The target was the DUF6699 domain-containing protein from Armillaria.

Target sequence: MCKSNDPERRILHGLLAYDAHAPSIHLDLRTNPFTQPAMFSHLGRAYNQIDLMQIATNPPAPFMRLYHARYPWYVDVYASNPNGVTIYDILMQLHVQMMMAIESRHYYCEDVRSKEREMLGAAYTSRCHGDKEIMTRGVVRVDFLGMEGRLLLQGLVRGRNGMWEMKIAKIDS

Starting minibinder sequence: MIDFENDKYGKVLFNDFLLIYPPEELKTEENIRKLFFKVMDIFKIPASEEDFQSLLKAYKKYLQ

Backbone model:
């Protein structure tokens, strides 16, 4: 039950808010969301630029931090204009950050077994489909999610500490 | 033959190899050979002895 004394409580736009019965988003995180105009199942049509320029939360937020328990980085989304973070801001900044290269020195912390690192290599290979040009871009952050095949973004929910949890499902393959 | 030292593609694969197997696991040529062919199988890239020698040359330079 929501408490009325939480002045920073924000409500997600209906296109983003996770619905377990009928997920609001169908986006493979390995793909460019701007080539996936049918990704918002609640629209019943392809999105357009007006849809994407809508503010992601009510009231508007200048910043949103996205996370997932099996993803070791935060995805920090900043408003690109004074009106607050838009749906476009989320899609663009999420995609850019998912495609960031992994630096071996910082990734290799603690007891990461060689088996898990080999699974990372397999996820990378799977994402690239043997395409030499794509492989030349190297291992990227989204490959960490690919280790367990949890790649289908289905929506966002309010998480801990004012952050937003990404609801990510396994992709059938 | 993959040029792991100078070719853009080869350099990326070299970095990927080191991401998966850090230098602590690469102490002997025997281990490097074993892990090289294992990772190339993971990558689905056919690899030859010539490719291994290219990798080994790049790794020896990396250690300098």
């Amino acid at each position: 039950m929501c408490k009325s004394n939480d002045p920073e409580r924000r409500i997600l736009h209906g296109l983003l808010a996770y619905d377990a019965h009928a997920p609001s988003i169908h986006l493979d995180l390995r793909t460019n969301p701007f080539t996936q105009p049918a990704m918002f199942s609640h629209l019943g049509r392809a999105y357009n630029q007006i849809d994407l320029m809508q503010i992601a939360t009510n009231p508007p937020a200048p910043f949103m931090r996205l996370y997932h328990a099996r993803y070791p980085w935060y995805v920090d989304v900043y408003a690109s204009n004074p009106n607050g973070v838009t749906i476009y801001d989320i899609l663009m900044q999420l995609h850019v950050q998912m495609m960031m290269a992994i630096e071996s020195r910082h990734y290799y912390c603690e007891d990461v077994r060689s088996k898990e690192r080999e699974m990372l290599g397999a996820a990378y290979t799977s994402r690239c489909h043997g395409d030499k040009e794509i492989m030349t871009r190297g291992v990227v952050r989204v490959d960490f999610l690919g280790m367990e095949g949890r790649l289908l973004l289905q929506g966002l929910v309010r998480g801990r500490n004012g952050m937003w949890e990404m609801k990510i499902a396994k992709i059938d393959s | 033959m993959i040029d792991f030292e100078n070719d853009k593609y080869g350099k990326v694969l070299f970095n990927d190899f080191l991401l998966i197997y850090p230098p602590e696991e690469l102490k002997t040529e025997e281990n490097i050979r074993k892990l090289f062919f294992k990772v190339m199988d993971i990558f689905k890239i056919p690899a030859s002895e010539e490719d291994f020698q290219s990798l080994l040359k790049a790794y020896k330079k990396y250690l300098q």

All structures and effects on binding described here were computed by a predictive model, not measured.

Trial 1 made Val12Met/Asp16Ser in the binder's first helix and was predicted to destabilize the complex greatly. Originally, Val12 lay against target Thr136, while Asp16 hydrogen-bonded to target Tyr124 and touched target Val139. The variant could not be placed reliably, so its contacts were unknown. Serine may have been too short for the hydrogen bond, or methionine too long for its space. The starting design remained the incumbent, the best so far and the basis for the next trial.

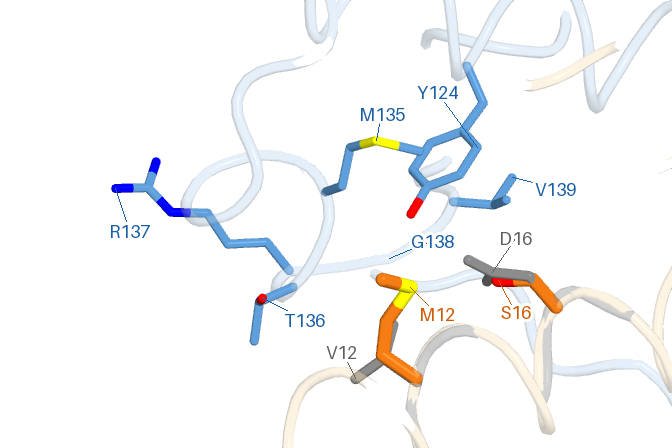
Val12Met/Asp16Ser overlaid on the earlier pose, with old side chains gray, new ones orange and target residues, including Tyr124, Thr136 and Val139, blue. Each close-up shows one of several predicted models, with close polar atoms joined by dashes; the text follows the consensus of the predictions, so the two can differ.

Trial 2 introduced Tyr21Asp/Phe43Tyr, and the prediction was a strongly destabilized complex. Binder loop residue Tyr21 had hydrogen-bonded to target Glu118, and Phe43, in the second helix, had rested on target Tyr124 and Met135. No dependable arrangement emerged for the variant. Aspartate plausibly brought a repelling negative charge toward the glutamate, while tyrosine added a hydroxyl to a largely nonpolar contact.

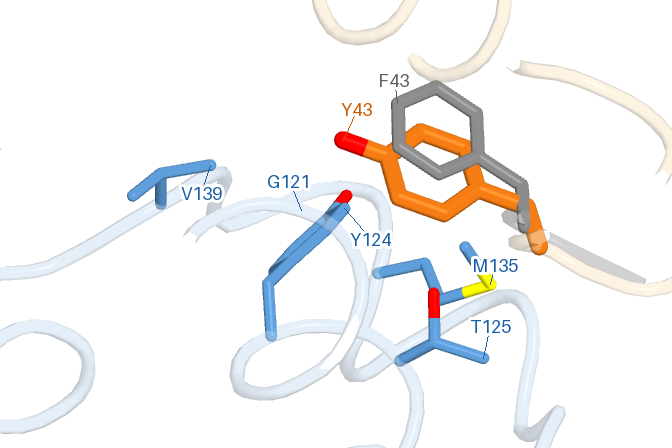
Phe43Tyr overlaid on the earlier pose, near target Tyr124, Thr125 and Met135.

In trial 3, Asp16Gln/Leu19Phe/Ile20Phe was predicted to destabilize the complex severely. Along the binder's first helix, Asp16 and Leu19 had both met target Val139, and Ile20 had lain against target Arg117 and Glu118, with a backbone hydrogen bond to the arginine. The variant's position was uncertain. Two neighboring aromatic rings may have crowded this surface, although losing the aspartate could also have mattered.

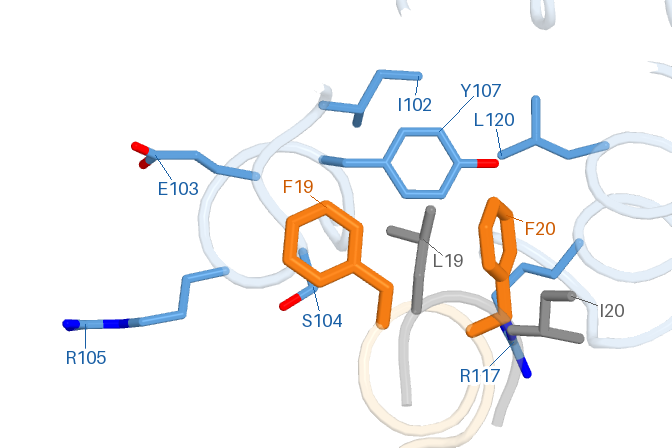
Leu19Phe/Ile20Phe overlaid on the earlier pose, near target Ile102, Arg117 and Leu120.

Trial 4 combined Val12Pro/Leu19Phe/Glu25Asp, with a large predicted destabilization. In the incumbent, binder loop residue Glu25 formed a salt bridge with target Arg117, and aspartate offered the same charge with less reach. Proline, which lacks a backbone amide hydrogen, may also have disrupted the first helix where it met target Thr136. Without a trustworthy model of the new interface, these remained inferences.

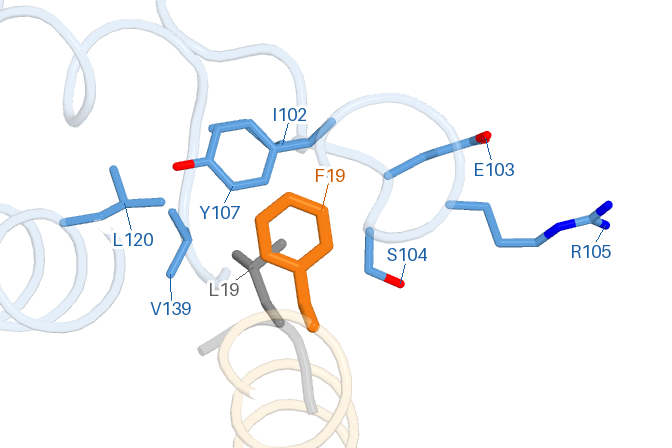
Leu19Phe overlaid on the earlier pose, near target Ile102, Leu120 and Val139.

Trial 5 tested Val12Ile/Leu19Ala/Ile42Val, which was expected to destabilize the complex sharply. Ile42, in the binder's second helix, had covered target Glu118, Gly121 and Ala122 and made a backbone hydrogen bond to target Thr125. Glycine and alanine leave a shallow patch on a helix that a partner's side chain can fill. Trimming binder positions 42 and 19 may have left gaps, but the new contacts could not be established.

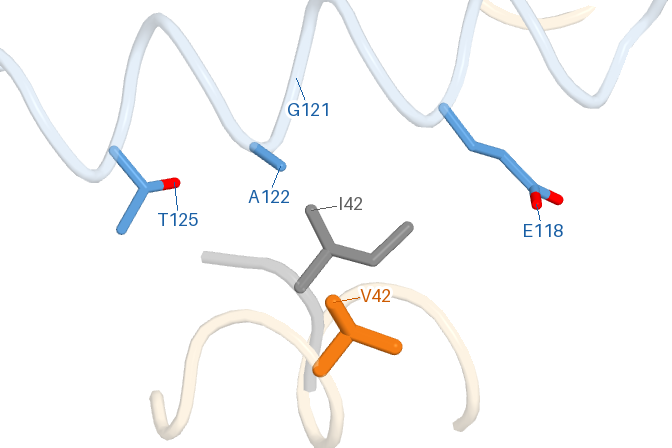
Ile42Val overlaid on the earlier pose, near target Glu118, Gly121, Ala122 and Thr125.

With Pro22Phe/Lys38His/Phe43Ser in trial 6, the modelled complex was heavily destabilized. Binder Pro22 had touched target Arg117, and binder Lys38 had formed a salt bridge with target Glu118. Histidine, shorter and mostly neutral, was probably a poor replacement in that pair, and serine offered little of the surface that Phe43 had presented to target Tyr124. The variant had no convincing placement, and the starting design was kept.

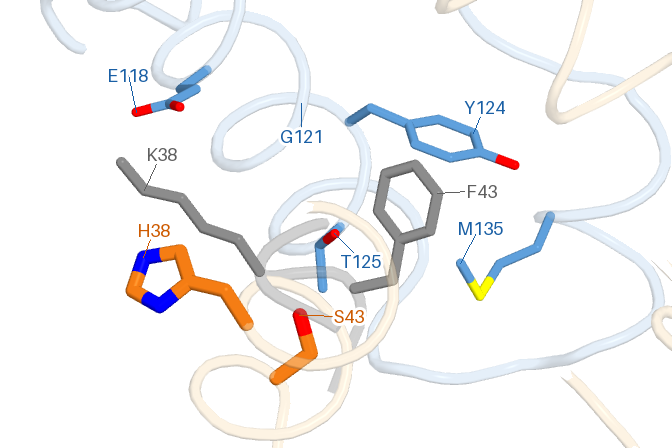
Lys38His/Phe43Ser overlaid on the earlier pose, near target Glu118, Tyr124 and Met135.

Trial 7 made the single substitution Val39Ala and was predicted to stabilize the complex. Neither valine nor alanine at this second-helix position kept up a contact with the target. Elsewhere, however, binder Ile20 gained one with target Gly121. A smaller side chain may have let the binder's helices settle differently, and alanine also favors a helical backbone more than valine does. Val39Ala was carried forward in the new incumbent.

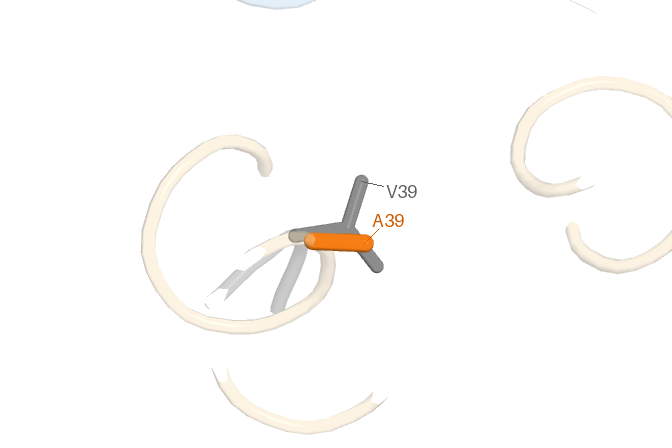
Val39Ala in the binder, with no target residue near enough to be drawn.

Trial 8 added Val12Ala/Leu35Tyr, and the pair further stabilized the predicted complex. Binder Ala12 still met target Thr136, as valine had, while position 35 in the second helix had no lasting target contact before or after. Binder Tyr9 gained a contact with target Met135, and binder Lys38 lost its packing against target Glu118 but kept the salt bridge. Alanine may have let the first helix sit more comfortably, though neither substitution was tested alone. Both joined the incumbent.

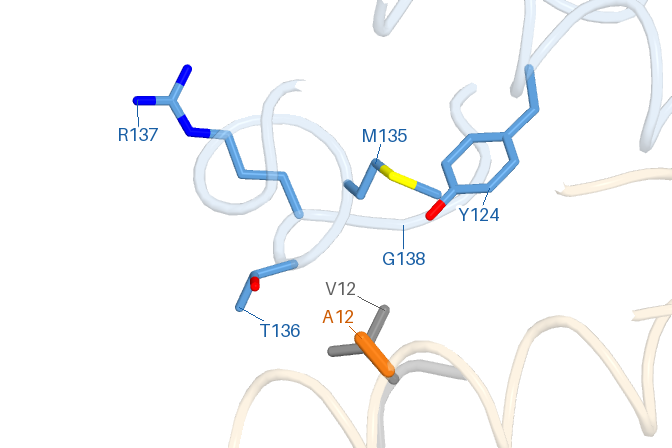
Val12Ala near target Tyr124, Met135 and Thr136.

Trial 9 examined Leu19Ala alone, which was predicted to destabilize the complex greatly. In the incumbent, Leu19 nestled against target Leu120 and Val139, both hydrophobic. With alanine, the binder could no longer be positioned with confidence. A methyl group probably could not reach this patch, suggesting that the fit depended on leucine's size and shape. Leu19 stayed.

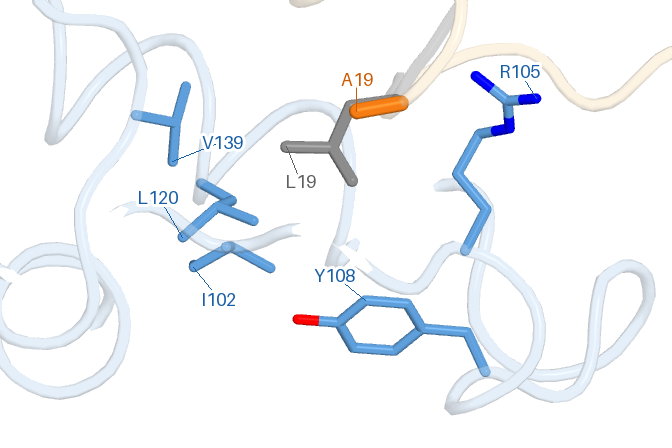
Leu19Ala overlaid on the earlier pose, near target Ile102, Leu120 and Val139.

For Phe43Thr in trial 10, the computed result was a severe destabilization. The ring of binder Phe43 had lain against target Tyr124, and no reliable interface was found with threonine. This small, polar residue branches next to the backbone, so it likely removed the aromatic contact and suited the helix less well. Because nothing else changed, the loss could be assigned to position 43.

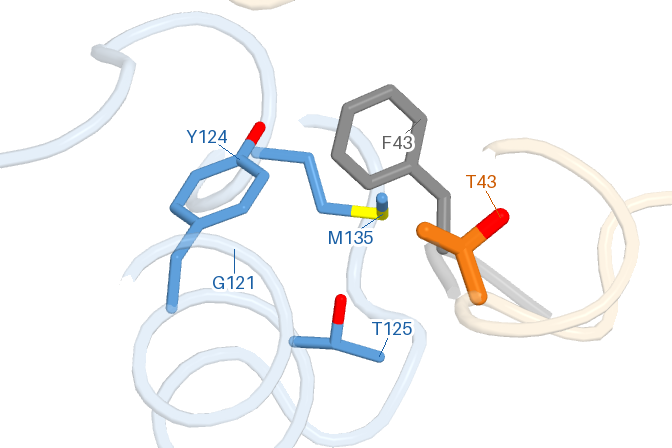
Phe43Thr overlaid on the earlier pose, near target Gly121, Tyr124 and Met135.

Trial 11 brought together Leu19Ile/Pro23Gln/Ile45Met and strongly destabilized the modelled complex. Of the binder's two loop positions, Pro23 had made no persistent target contact and Ile45 had only grazed target Met135. Leu19 was more involved, and isoleucine's different branching may have fitted target Leu120 and Val139 poorly. The variant's contacts were unresolved, however, and the loop substitutions could have contributed.

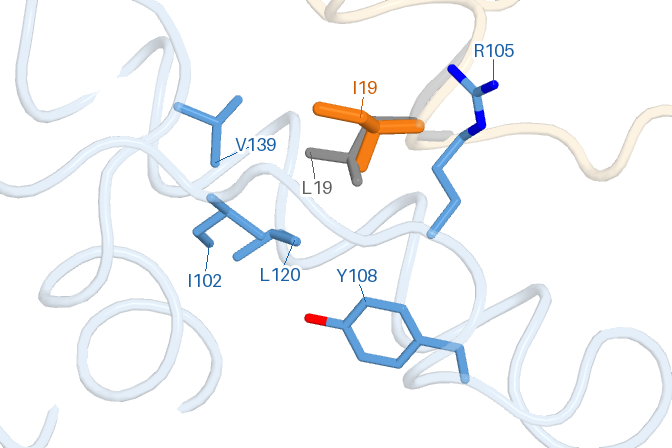
Leu19Ile overlaid on the earlier pose, near target Ile102, Leu120 and Val139.

In trial 12, Ile45Val/Ser54Asn/Leu55Val was predicted to stabilize the complex. Binder Val45 brushed target Met135 as lightly as isoleucine had, and positions 54 and 55, in the third helix, had no regular contact with the target in either design. The contacts did not explain the gain, and no single substitution could be credited. All three passed into the new incumbent.

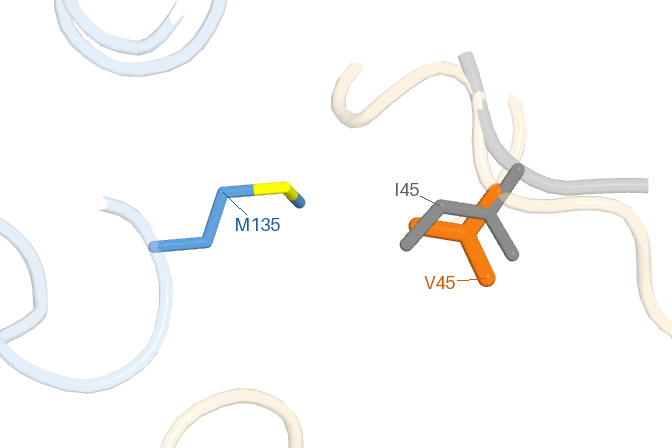
Ile45Val beside target Met135.

Trial 13 made Pro22Met, and a large predicted destabilization followed. Pro22 had sat against target Arg117 in the loop after the binder's first helix, whereas the methionine variant could not be docked convincingly. Proline restricts the backbone, so it may have held this loop in a shape that presented binder Tyr21 and Glu25 to their partners. A flexible side chain would not supply that restraint. The incumbent was unchanged.

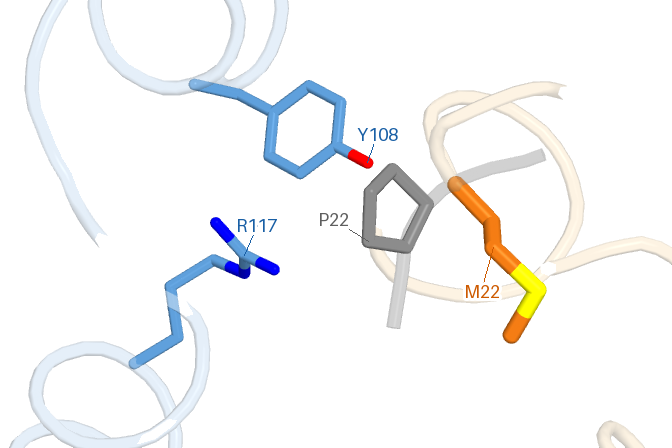
Pro22Met overlaid on the earlier pose, near target Tyr108 and Arg117.

Trial 14 paired Pro23Met/Phe43Val and was expected to destabilize the complex substantially. Binder Pro23 had no consistent target partner, while Phe43 had leaned on target Tyr124. The new interface was too uncertain to read. Valine is hydrophobic but lacks a ring's reach and flat face, so the result fitted a need for phenylalanine, although a loosened loop might have shared the blame.

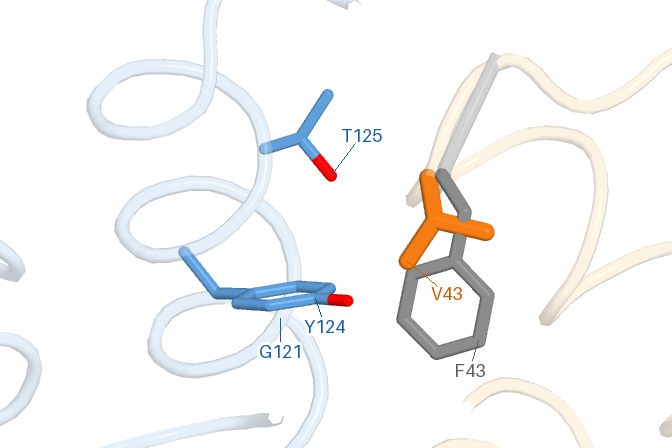
Phe43Val overlaid on the earlier pose, near target Gly121, Tyr124 and Thr125.

Trial 15 tested Tyr9Phe/Leu19Phe, which greatly destabilized the predicted complex. Binder Phe9 retained tyrosine's contacts with target Lys132 and Met135. Binder Phe19 exchanged leucine's contact with target Val139 for target Ile102 and Leu120, and made a backbone hydrogen bond to target Arg117. Meanwhile, binder Asp16 lost both its packing against target Val139 and its hydrogen bond to that residue's backbone, and binder Ile20 lost target Gly121. The larger ring may have shifted the first helix, gaining local contacts at the expense of more valuable ones.

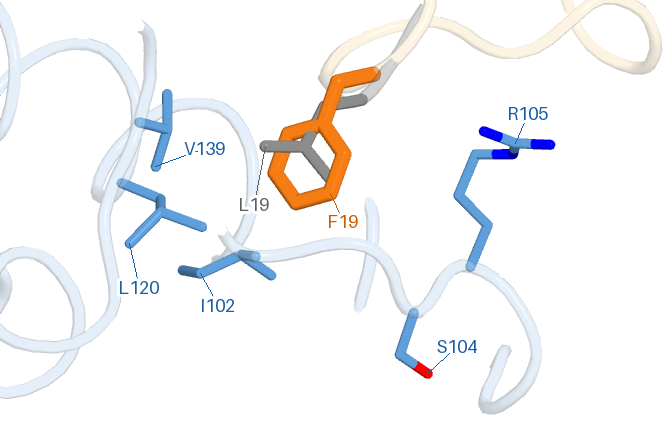
Leu19Phe near target Ile102, Leu120 and Val139.

With Ala12Ile/Glu25Asp/Phe43Val in trial 16, the prediction was a sharply destabilized complex. The substitutions added bulk opposite target Thr136, shortened the acid that paired with target Arg117 and removed the ring beside target Tyr124. The variant had no credible placement, and any of these changes could have been responsible. Each of the new residues had appeared in an earlier unfavorable combination, but never alone.

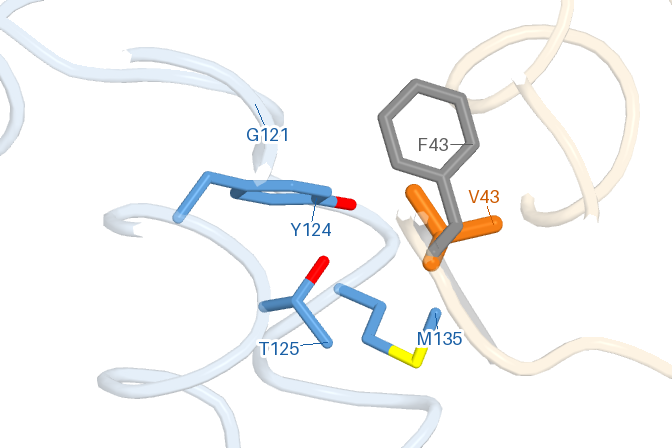
Phe43Val overlaid on the earlier pose, near target Tyr124, Thr125 and Met135.

Trial 17 introduced Glu25Asp/Lys38Met/Ile42Tyr and was predicted to destabilize the complex severely. Binder Glu25 and Lys38 had formed salt bridges with target Arg117 and Glu118, respectively. Aspartate may have strained the first, and uncharged methionine could not form the second. Tyrosine was perhaps also too bulky for isoleucine's place over target Gly121 and Ala122, though no reliable structure showed this.

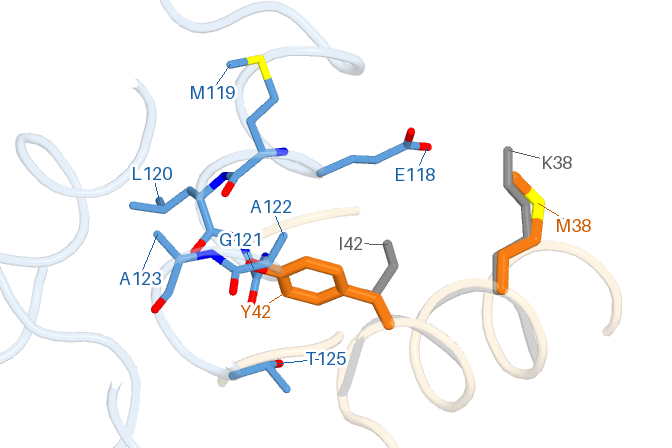
Lys38Met/Ile42Tyr overlaid on the earlier pose, near target Glu118, Gly121, Ala122 and Thr125.

In trial 18, Asp16Arg/Pro22Ser/Lys38Ile strongly destabilized the computed complex. Binder Asp16 had hydrogen-bonded to target Tyr124 and the backbone of target Val139, a role that long, positively charged arginine was unlikely to fill. The other substitutions removed the proline beside target Arg117 and the charge that paired with target Glu118. The new contacts were uncertain and the effects inseparable, and the incumbent stood.

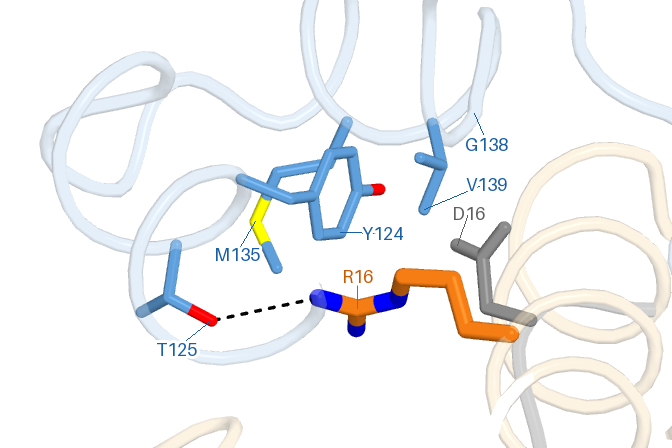
Asp16Arg near target Tyr124, Gly138 and Val139.

The best design overall came from trial 12 and carried Val12Ala/Leu35Tyr/Val39Ala/Ile45Val/Ser54Asn/Leu55Val. Its interface was modelled with confidence, and the complex was predicted to be far more stable than with the starting design.

Final sequence: MIDFENDKYGKALFNDFLLIYPPEELKTEENIRKYFFKAMDIFKVPASEEDFQNVLKAYKKYLQ

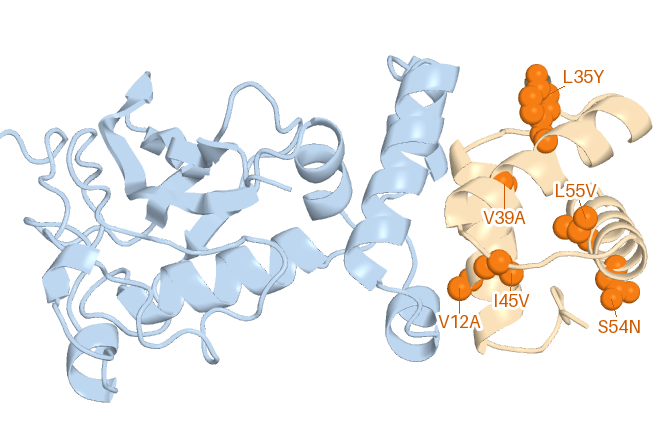
The whole final complex, with the target pale blue, the binder pale orange and side chains that differ from the start shown as orange spheres.

Against this target, the predictions favored a closely fitted hydrophobic center on the binder: Leu19 against target Val139, Ile20 and Ile42 around target Gly121, and Phe43 against target Tyr124. Around it they favored a short acid at binder position 16 for target Tyr124 and the Val139 backbone, Pro22 and Glu25 for target Arg117, and Tyr21 and a positive Lys38 for target Glu118. Binder Tyr9, a small Ala12 and Lys44 completed the surface at target Lys132 and Met135, Thr136, and Thr125, respectively. The evidence was firmest for Leu19, Pro22 and Phe43, where single substitutions caused large predicted losses. The other preferences rested on combinations or modelled contacts alone.

The predictions disfavored variants that shrank, enlarged or reshaped the central hydrophobic side chains, replaced Pro22, or altered the reach or charge of the polar partners. They favored keeping those residues and adjusting positions at the edge of the interface or away from it, mostly toward smaller side chains, with Val39Ala the only gain traced to a single substitution.